Side-chain preferences of a minibinder against a bacterial DUF1203 protein

The starting design was a helical minibinder of 90 residues, modelled with its third and fourth helices lying across the strands and an adjoining helix of a bacterial DUF1203 domain-containing protein. All structures and binding outcomes here were computed predictions, and none was measured.

Target sequence: MSGFVIRGLDPAPFRGLYGQSDVALAEQGVVRMRVDAAPGFPCRVTLEDVAPGADVLLLNFEHLPVATPYRSRHAIFVREGADAPAVFEDVVPDVLARRLLSLRAFDAAGMMTDADVIDGTDLAPLIARMFADPAVAYLHAHNAKRGCFAARVDRR

Starting binder: GHAERIAALQRLGARLEARLPSVPTAELNPLFNRINDYFEREEPRMSDEAQEIFIQMLFAIQGELRRQGVEVDLEAHARFGARLARRLRR

Computed backbone of the complex, before any changes:
Amino acid sequence: MSGFVIRGLDPAPFRGLYGQSDVALAEQGVVRMRVDAAPGFPCRVTLEDVAPGADVLLLNFEHLPVATPYRSRHAIFVREGADAPAVFEDVVPDVLARRLLSLRAFDAAGMMTDADVIDGTDLAPLIARMFADPAVAYLHAHNAKRGCFAARVDRR
Amino acid sequence: GHAERIAALQRLGARLEARLPSVPTAELNPLFNRINDYFEREEPRMSDEAQEIFIQMLFAIQGELRRQGVEVDLEAHARFGARLARRLRR
Repeated sequence: MSGFVIRGLDPAPFRGLYGQSDVALAEQGVVRMRVDAAPGFPCRVTLEDVAPGADVLLLNFEHLPVATPYRSRHAIFVREGADAPAVFEDVVPDVLARRLLSLRAFDAAGMMTDADVIDGTDLAPLIARMFADPAVAYLHAHNAKRGCFAARVDRR
Repeated sequence: GHAERIAALQRLGARLEARLPSVPTAELNPLFNRINDYFEREEPRMSDEAQEIFIQMLFAIQGELRRQGVEVDLEAHARFGARLARRLRR
């Protein structure tokens, strides 16, 4: 009785940025960086740490665009050229598993109904517990230390 | 206490974001630079919550500069981006 999907972001809002000059990106508040080590540059589209030699875009993203007090934005990395969102069915991707996470539950209106901090290796049981509440519509995972948005979790 | 200080900063940030369309165009880059310089200087002594509030204020000013089509101070924005990248990697 498994029941979750962890999804990367839809790349559509970012595709227009790919291939632009550093100057044009900076005018939009976007910074291109060449990856020099892994891990360290987790892409929020592919949900993987980006390999050395590739480029990432650092940009502000509104990950919770709802009309509630929980409306939120945070800086994220996106691998330049990422073309399809990752989909992990009943599997926690390594980029989450290796981190201390804040898991936040939201109802359909975008109001937070529950939250907890968890080692990413224990994320799946916490997901199941939060989804046992029928009021919960979806979850967001954030890195606990700096609060960076990491991924959306839906029931499967 | 800390919670009151964070709440006060949050209100300040929200007021800034609301007022940005009314800030004279010529003052936007100087505003970004003043806040960016303050953040760069004080960041080692700020809590993570305070840092995030300043980051979002700087992003809001960048957004207003883009909305108005104003040329940005590329070195200042690059310094902000580099600091942000280091924070996200920690």

From binder helix 3, E52 and Q56 hydrogen-bonded to the target's strands, F59 rested beside them, and R66 reached the target's helix. Helix 4 laid L84, A85 and L88 on a hydrophobic patch comprising target M33, L58, A75, F77 and C148. Binder E17 and R89 formed salt bridges with target R73 and D36, respectively. Each mutant was built on the best design so far, called the template. Mutated residues always belong to the binder, and their contact partners to the target.

1. F59->H replaced a phenyl ring lying against target N60 and A75. With this mutation on the binder, predicted binding went down against the template. No reliable pose emerged, though a more polar ring may suit this site poorly.

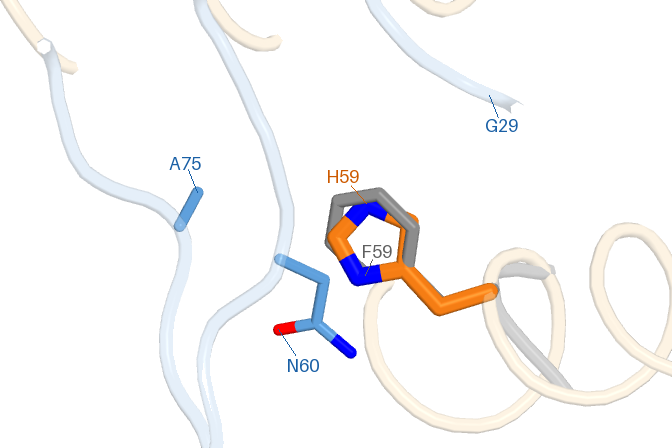
F59->H laid onto the earlier design's pose, with the old side chain gray, the new one orange, and target G29, N60 and A75 blue. The close-ups each come from a single predicted structure, whose polar contacts are dashed; only those that persist from model to model count as bonds in the text.

2. E71->R + A78->L + L84->V changed two residues without steady contacts and a leucine touching target L58 and A75. Relative to the template, predicted binding improved greatly, and all three were carried forward. R71 stayed free, L78 grazed A26, V84 kept only L58, and binder L88 gained target I76. The smaller valine may have let helix 4 settle, but no mutation was tested alone.

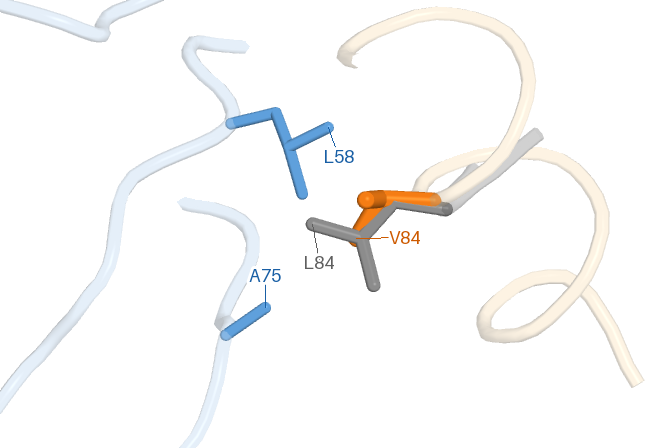
L84->V with target L58 and A75.

3. F59->L + R66->K altered the ring on target N60 and A75 and an arginine that leaned on Q28 and hydrogen-bonded to its backbone. The pair severely compromised predicted affinity. The mutant could not be placed with confidence, so contacts offered no explanation.

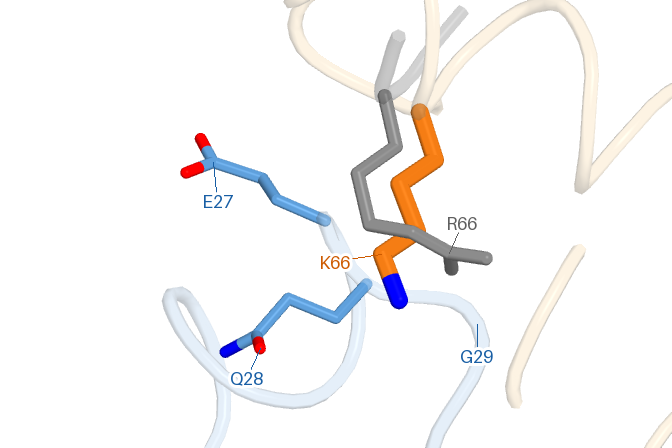
R66->K with target E27, Q28 and G29.

4. R66->L changed only that arginine on target Q28. Predicted binding was essentially flat, and the template stayed. Leucine still touched Q28 without the hydrogen bond, and binder R90 lost a backbone hydrogen bond to target R146, suggesting that neither bond contributed much.

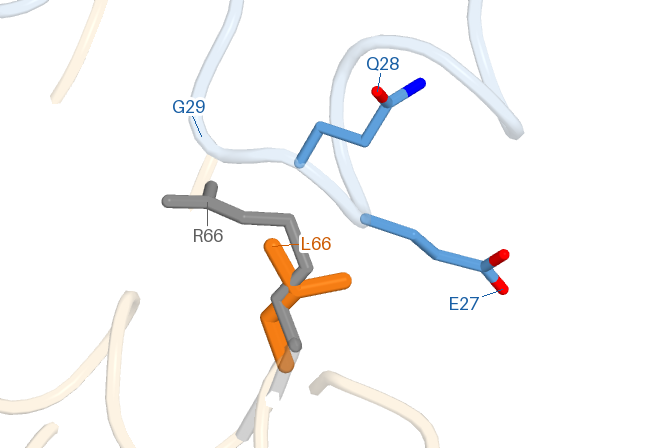
R66->L with target E27, Q28 and G29.

5. G1->N + F59->W + V72->P changed the free N-terminus, the ring on target N60 and A75, and a loop valine on E27. Relative to the template, modelled binding deteriorated. W59 and P72 kept those partners, but binder Q56 came off target R73. A bulkier ring or stiffer loop could have shifted helix 3.

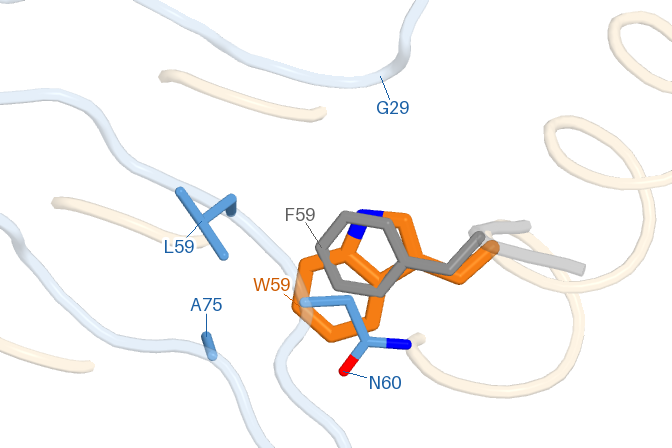
F59->W with target G29, L59, N60 and A75.

6. R66->S shortened the side chain bonded to the backbone of target Q28. It gave an improved predicted affinity and entered the template. Serine hydrogen-bonded to the E27 backbone instead, and binder V72 gained target A26. A small polar residue probably allowed a closer approach to the target's helix.

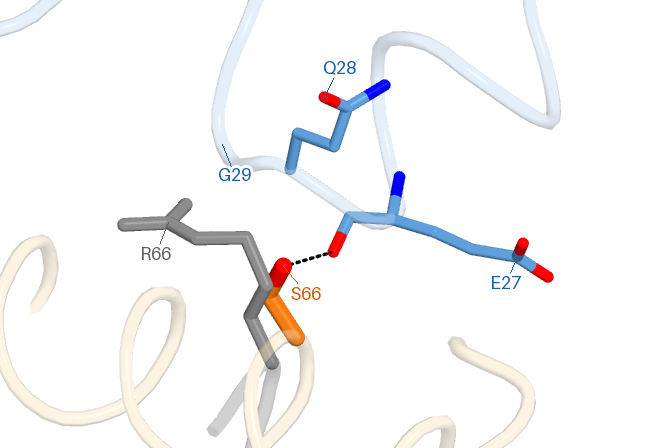
R66->S with target E27, Q28 and G29.

7. E17->Y + Q56->Y + R90->Y replaced a salt bridge to target R73, a glutamine bonded to N60 and touching R73, and an arginine grazing R99 and R146. Predicted binding fell sharply, leaving no dependable pose. Bulky rings perhaps could not reproduce the polar contacts, though their separate effects were unresolved.

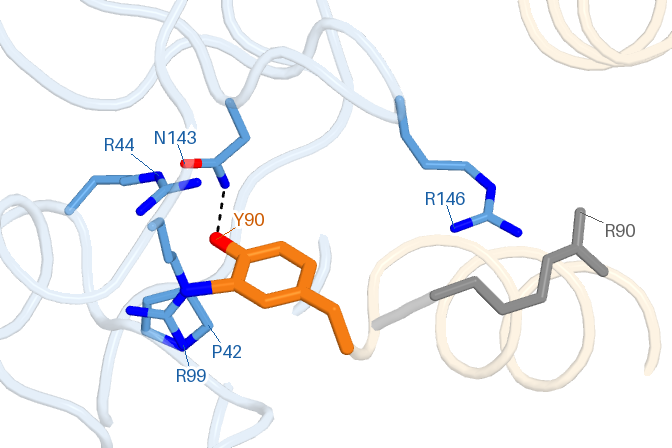
R90->Y with target P42, R44, R99, N143 and R146.

8. F59->H, now on the template carrying S66, again replaced the ring on target N60 and A75. Computed binding deteriorated greatly. Histidine kept N60 but lost A75, binder Q56 switched its hydrogen bond from N60 to R73, and binder L88 lost I76, although R90 gained R146. Phenylalanine thus seemed to help position both helices.

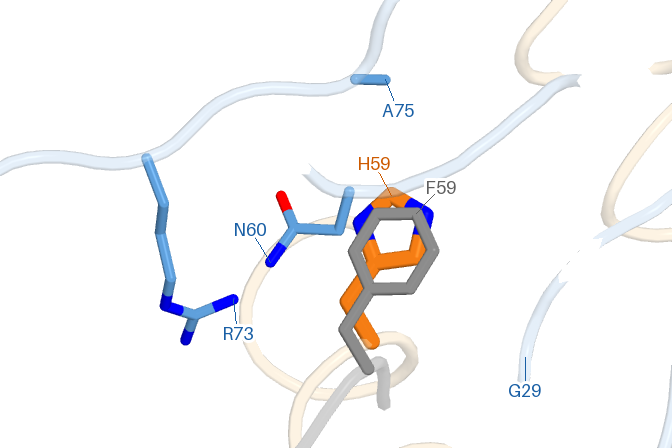
F59->H with target G29, N60, R73 and A75.

9. H77->F + L88->M changed a histidine grazing target A26 and V31 and a leucine among target A75, I76, F77 and C148. Together they improved predicted affinity, and both were kept. The new phenyl ring sat against A26, G29 and V31, while methionine added L58 to leucine's partners. Binder Q62 gained a hydrogen bond to the E27 backbone, E17 lost its salt bridge, and L74 left target V23. Fuller hydrophobic packing probably outweighed those losses.

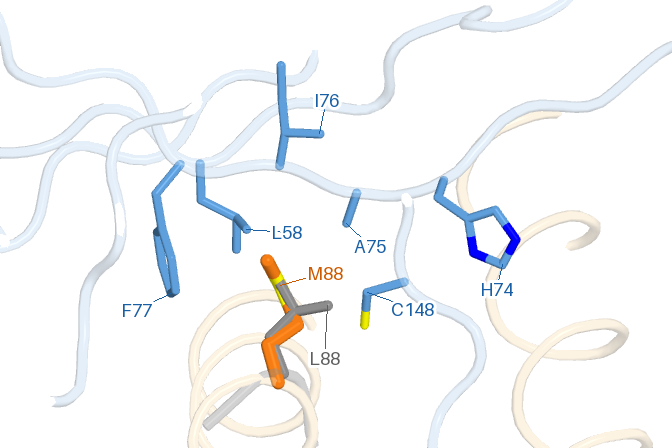
L88->M with target L58, A75, I76, F77 and C148.

10. E17->N + E52->R + M88->L altered a glutamate grazing target R73, another bonded to H74, and the methionine in the hydrophobic patch. Predicted binding went down. N17 made no steady contact, R52 touched H74 without a hydrogen bond, and L88 fell short of L58. Either of the latter changes could have been responsible.

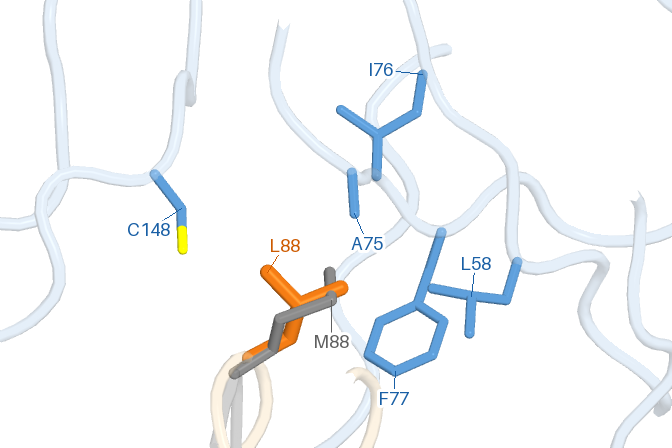
M88->L with target L58, A75, I76, F77 and C148.

11. E17->Q + F59->D + Q62->H changed the glutamate near target R73, the ring on N60, and a glutamine touching G29 and bonded to the E27 backbone. Predicted binding deteriorated severely. H62 bonded to the A26 backbone, but D59 hardly reached N60, and binder E52 and Q56 lost their hydrogen bonds. A short, charged side chain at 59 may have unseated helix 3, though it was not tested alone.

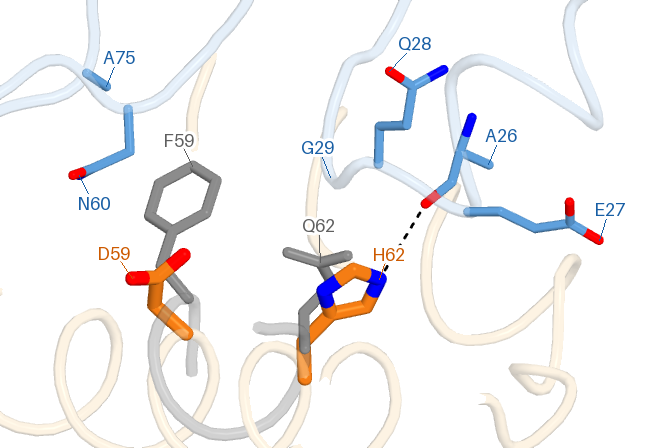
Q62->H and F59->D with target A26, E27, G29, N60 and A75.

12. Q56->S + M88->A trimmed the glutamine on target N60 and R73 and the methionine spanning the patch. The pair left expected affinity badly compromised. Serine had no steady partner, alanine reached only target F77, and binder E52 stopped packing against H74. Both replacements were probably too short.

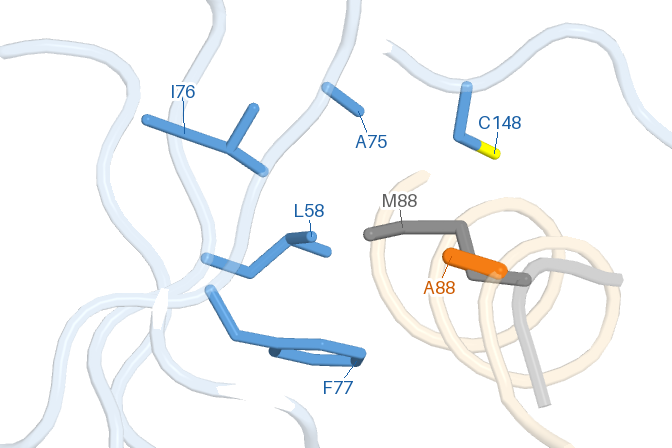
M88->A with target L58, A75, I76, F77 and C148.

13. S66->K + V84->R + R87->W replaced the serine bonded to target E27, the valine on L58, and an arginine lying along R146 and bonded to its backbone. Predicted binding dropped steeply. K66 touched Q28 and W87 touched R146, neither making a hydrogen bond, while R84 lay on L58 and A75. Lost bonds and a charge on hydrophobic surface were both plausible costs.

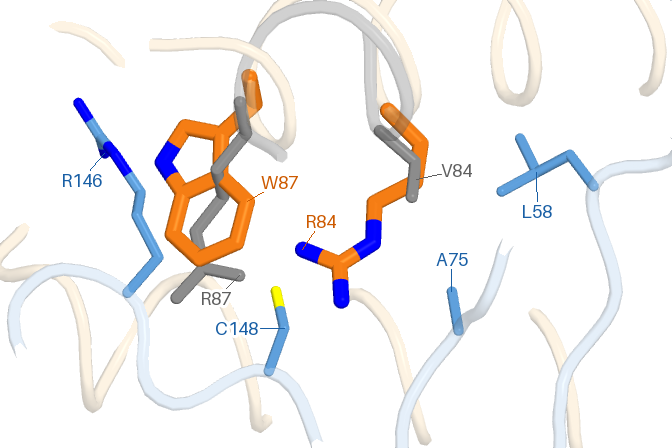
V84->R and R87->W with target L58, A75, R146 and C148.

14. G81->F + V84->M enlarged a glycine skimming target V31, M33 and L58 and the valine on L58. Relative to the template, computed binding deteriorated greatly. F81 contacted V30, V31 and L58, and M84 added A75, but binder R89 lost target F77. The extra bulk may have propped helix 4 away from the strands.

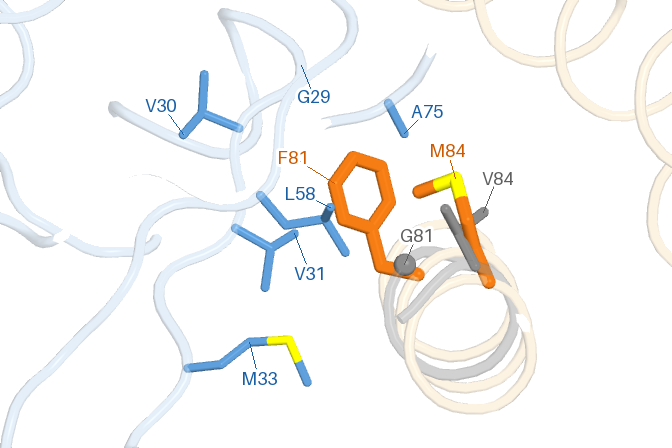
G81->F and V84->M with target V30, V31, M33, L58 and A75.

15. Q56->R + M88->G changed the glutamine on target N60 and R73 and the methionine covering the patch. Predicted affinity was heavily compromised. Arginine found no steady partner, glycine only brushed target F77, and binder E52 lost its packing against H74. Length alone seemed insufficient at 56, while glycine probably left a cavity and may have loosened the helix.

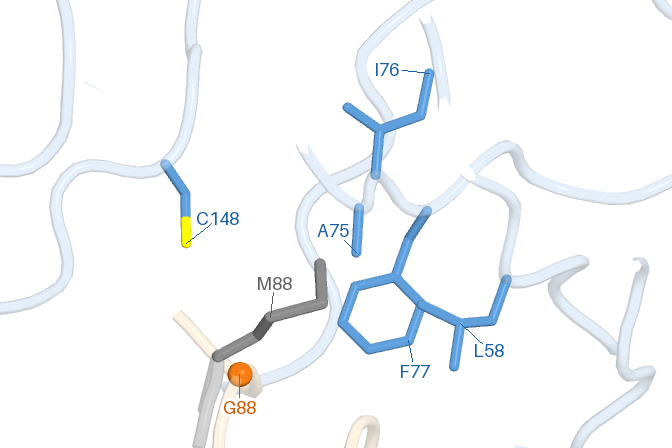
M88->G with target L58, A75, I76, F77 and C148.

16. A85->R + R87->D replaced an alanine on target M33 and F77 and the arginine alongside R146. Predicted binding went down. R85 added F41 and a salt bridge to D36, D87 held R146 only through a backbone hydrogen bond, and binder R89 lost target F77. Lost packing apparently outweighed the better charge pairing.

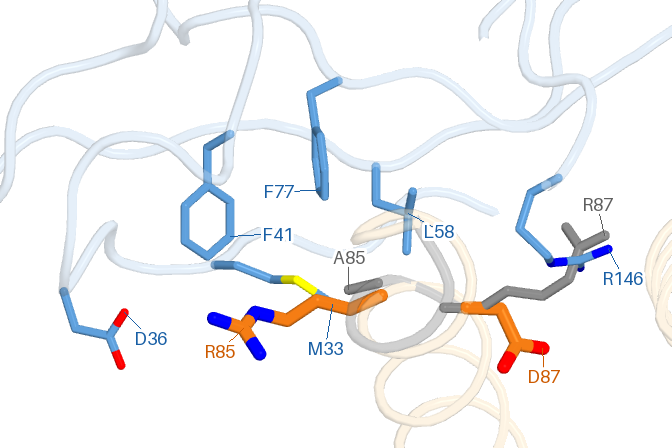
A85->R and R87->D with target M33, D36, F41, F77 and R146.

17. M88->W replaced the methionine touching target L58, A75, I76, F77 and C148. Relative to the template, modelled binding deteriorated. Tryptophan kept only the last two, binder E52 lost its hydrogen bond to H74, and R89 left target F77. The rigid indole probably could not fit where a flexible chain had.

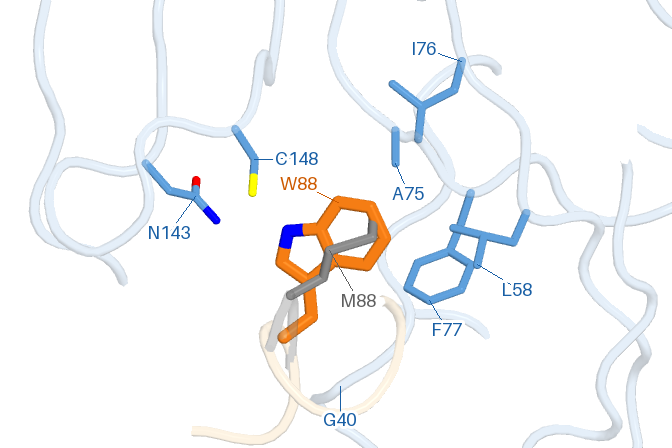
M88->W with target L58, A75, I76, F77 and C148.

The best design was mutant 9, carrying R66->S + E71->R + H77->F + A78->L + L84->V + L88->M. Its predicted binding was far better than the starting design's, and its interface was modelled with confidence.

Final binder: GHAERIAALQRLGARLEARLPSVPTAELNPLFNRINDYFEREEPRMSDEAQEIFIQMLFAIQGELSRQGVRVDLEAFLRFGARVARRMRR

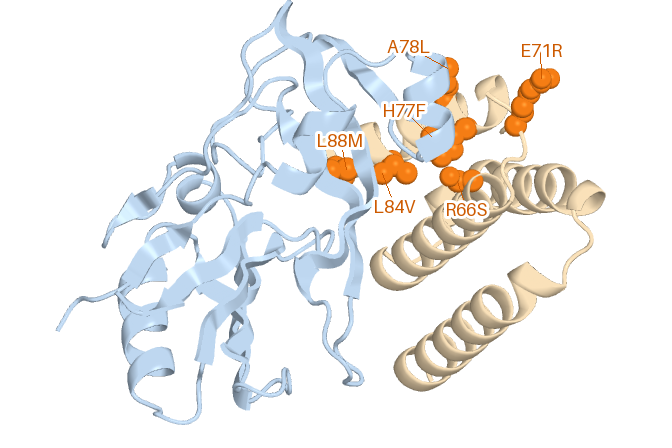
The final complex, with the target pale blue, the binder pale orange, and side chains that differ from the start as orange spheres.

On binder helix 4, the predictions favored hydrophobic side chains sized to the surface: flexible methionine at 88, spanning target L58 to C148, and phenylalanine at 77 against target A26, G29 and V31. The best design had small residues at 81, 84 and 85, although these positions, like 77, were changed only in combination. At the helix end, it kept R87 against target R146 despite their like charges, and R89 paired with target D36.

On helix 3, the predictions favored phenylalanine at 59, flanked by E52 and Q56 hydrogen-bonding to target H74 and N60, and a small serine at 66 for the backbone of target E27. They disfavored histidine at 59 and tryptophan at 88. On the evidence of combined mutations, they also argued against other replacements at 56 or 59, very short residues at 88, and added bulk or charge at 81, 84 and 85, even where these made new contacts.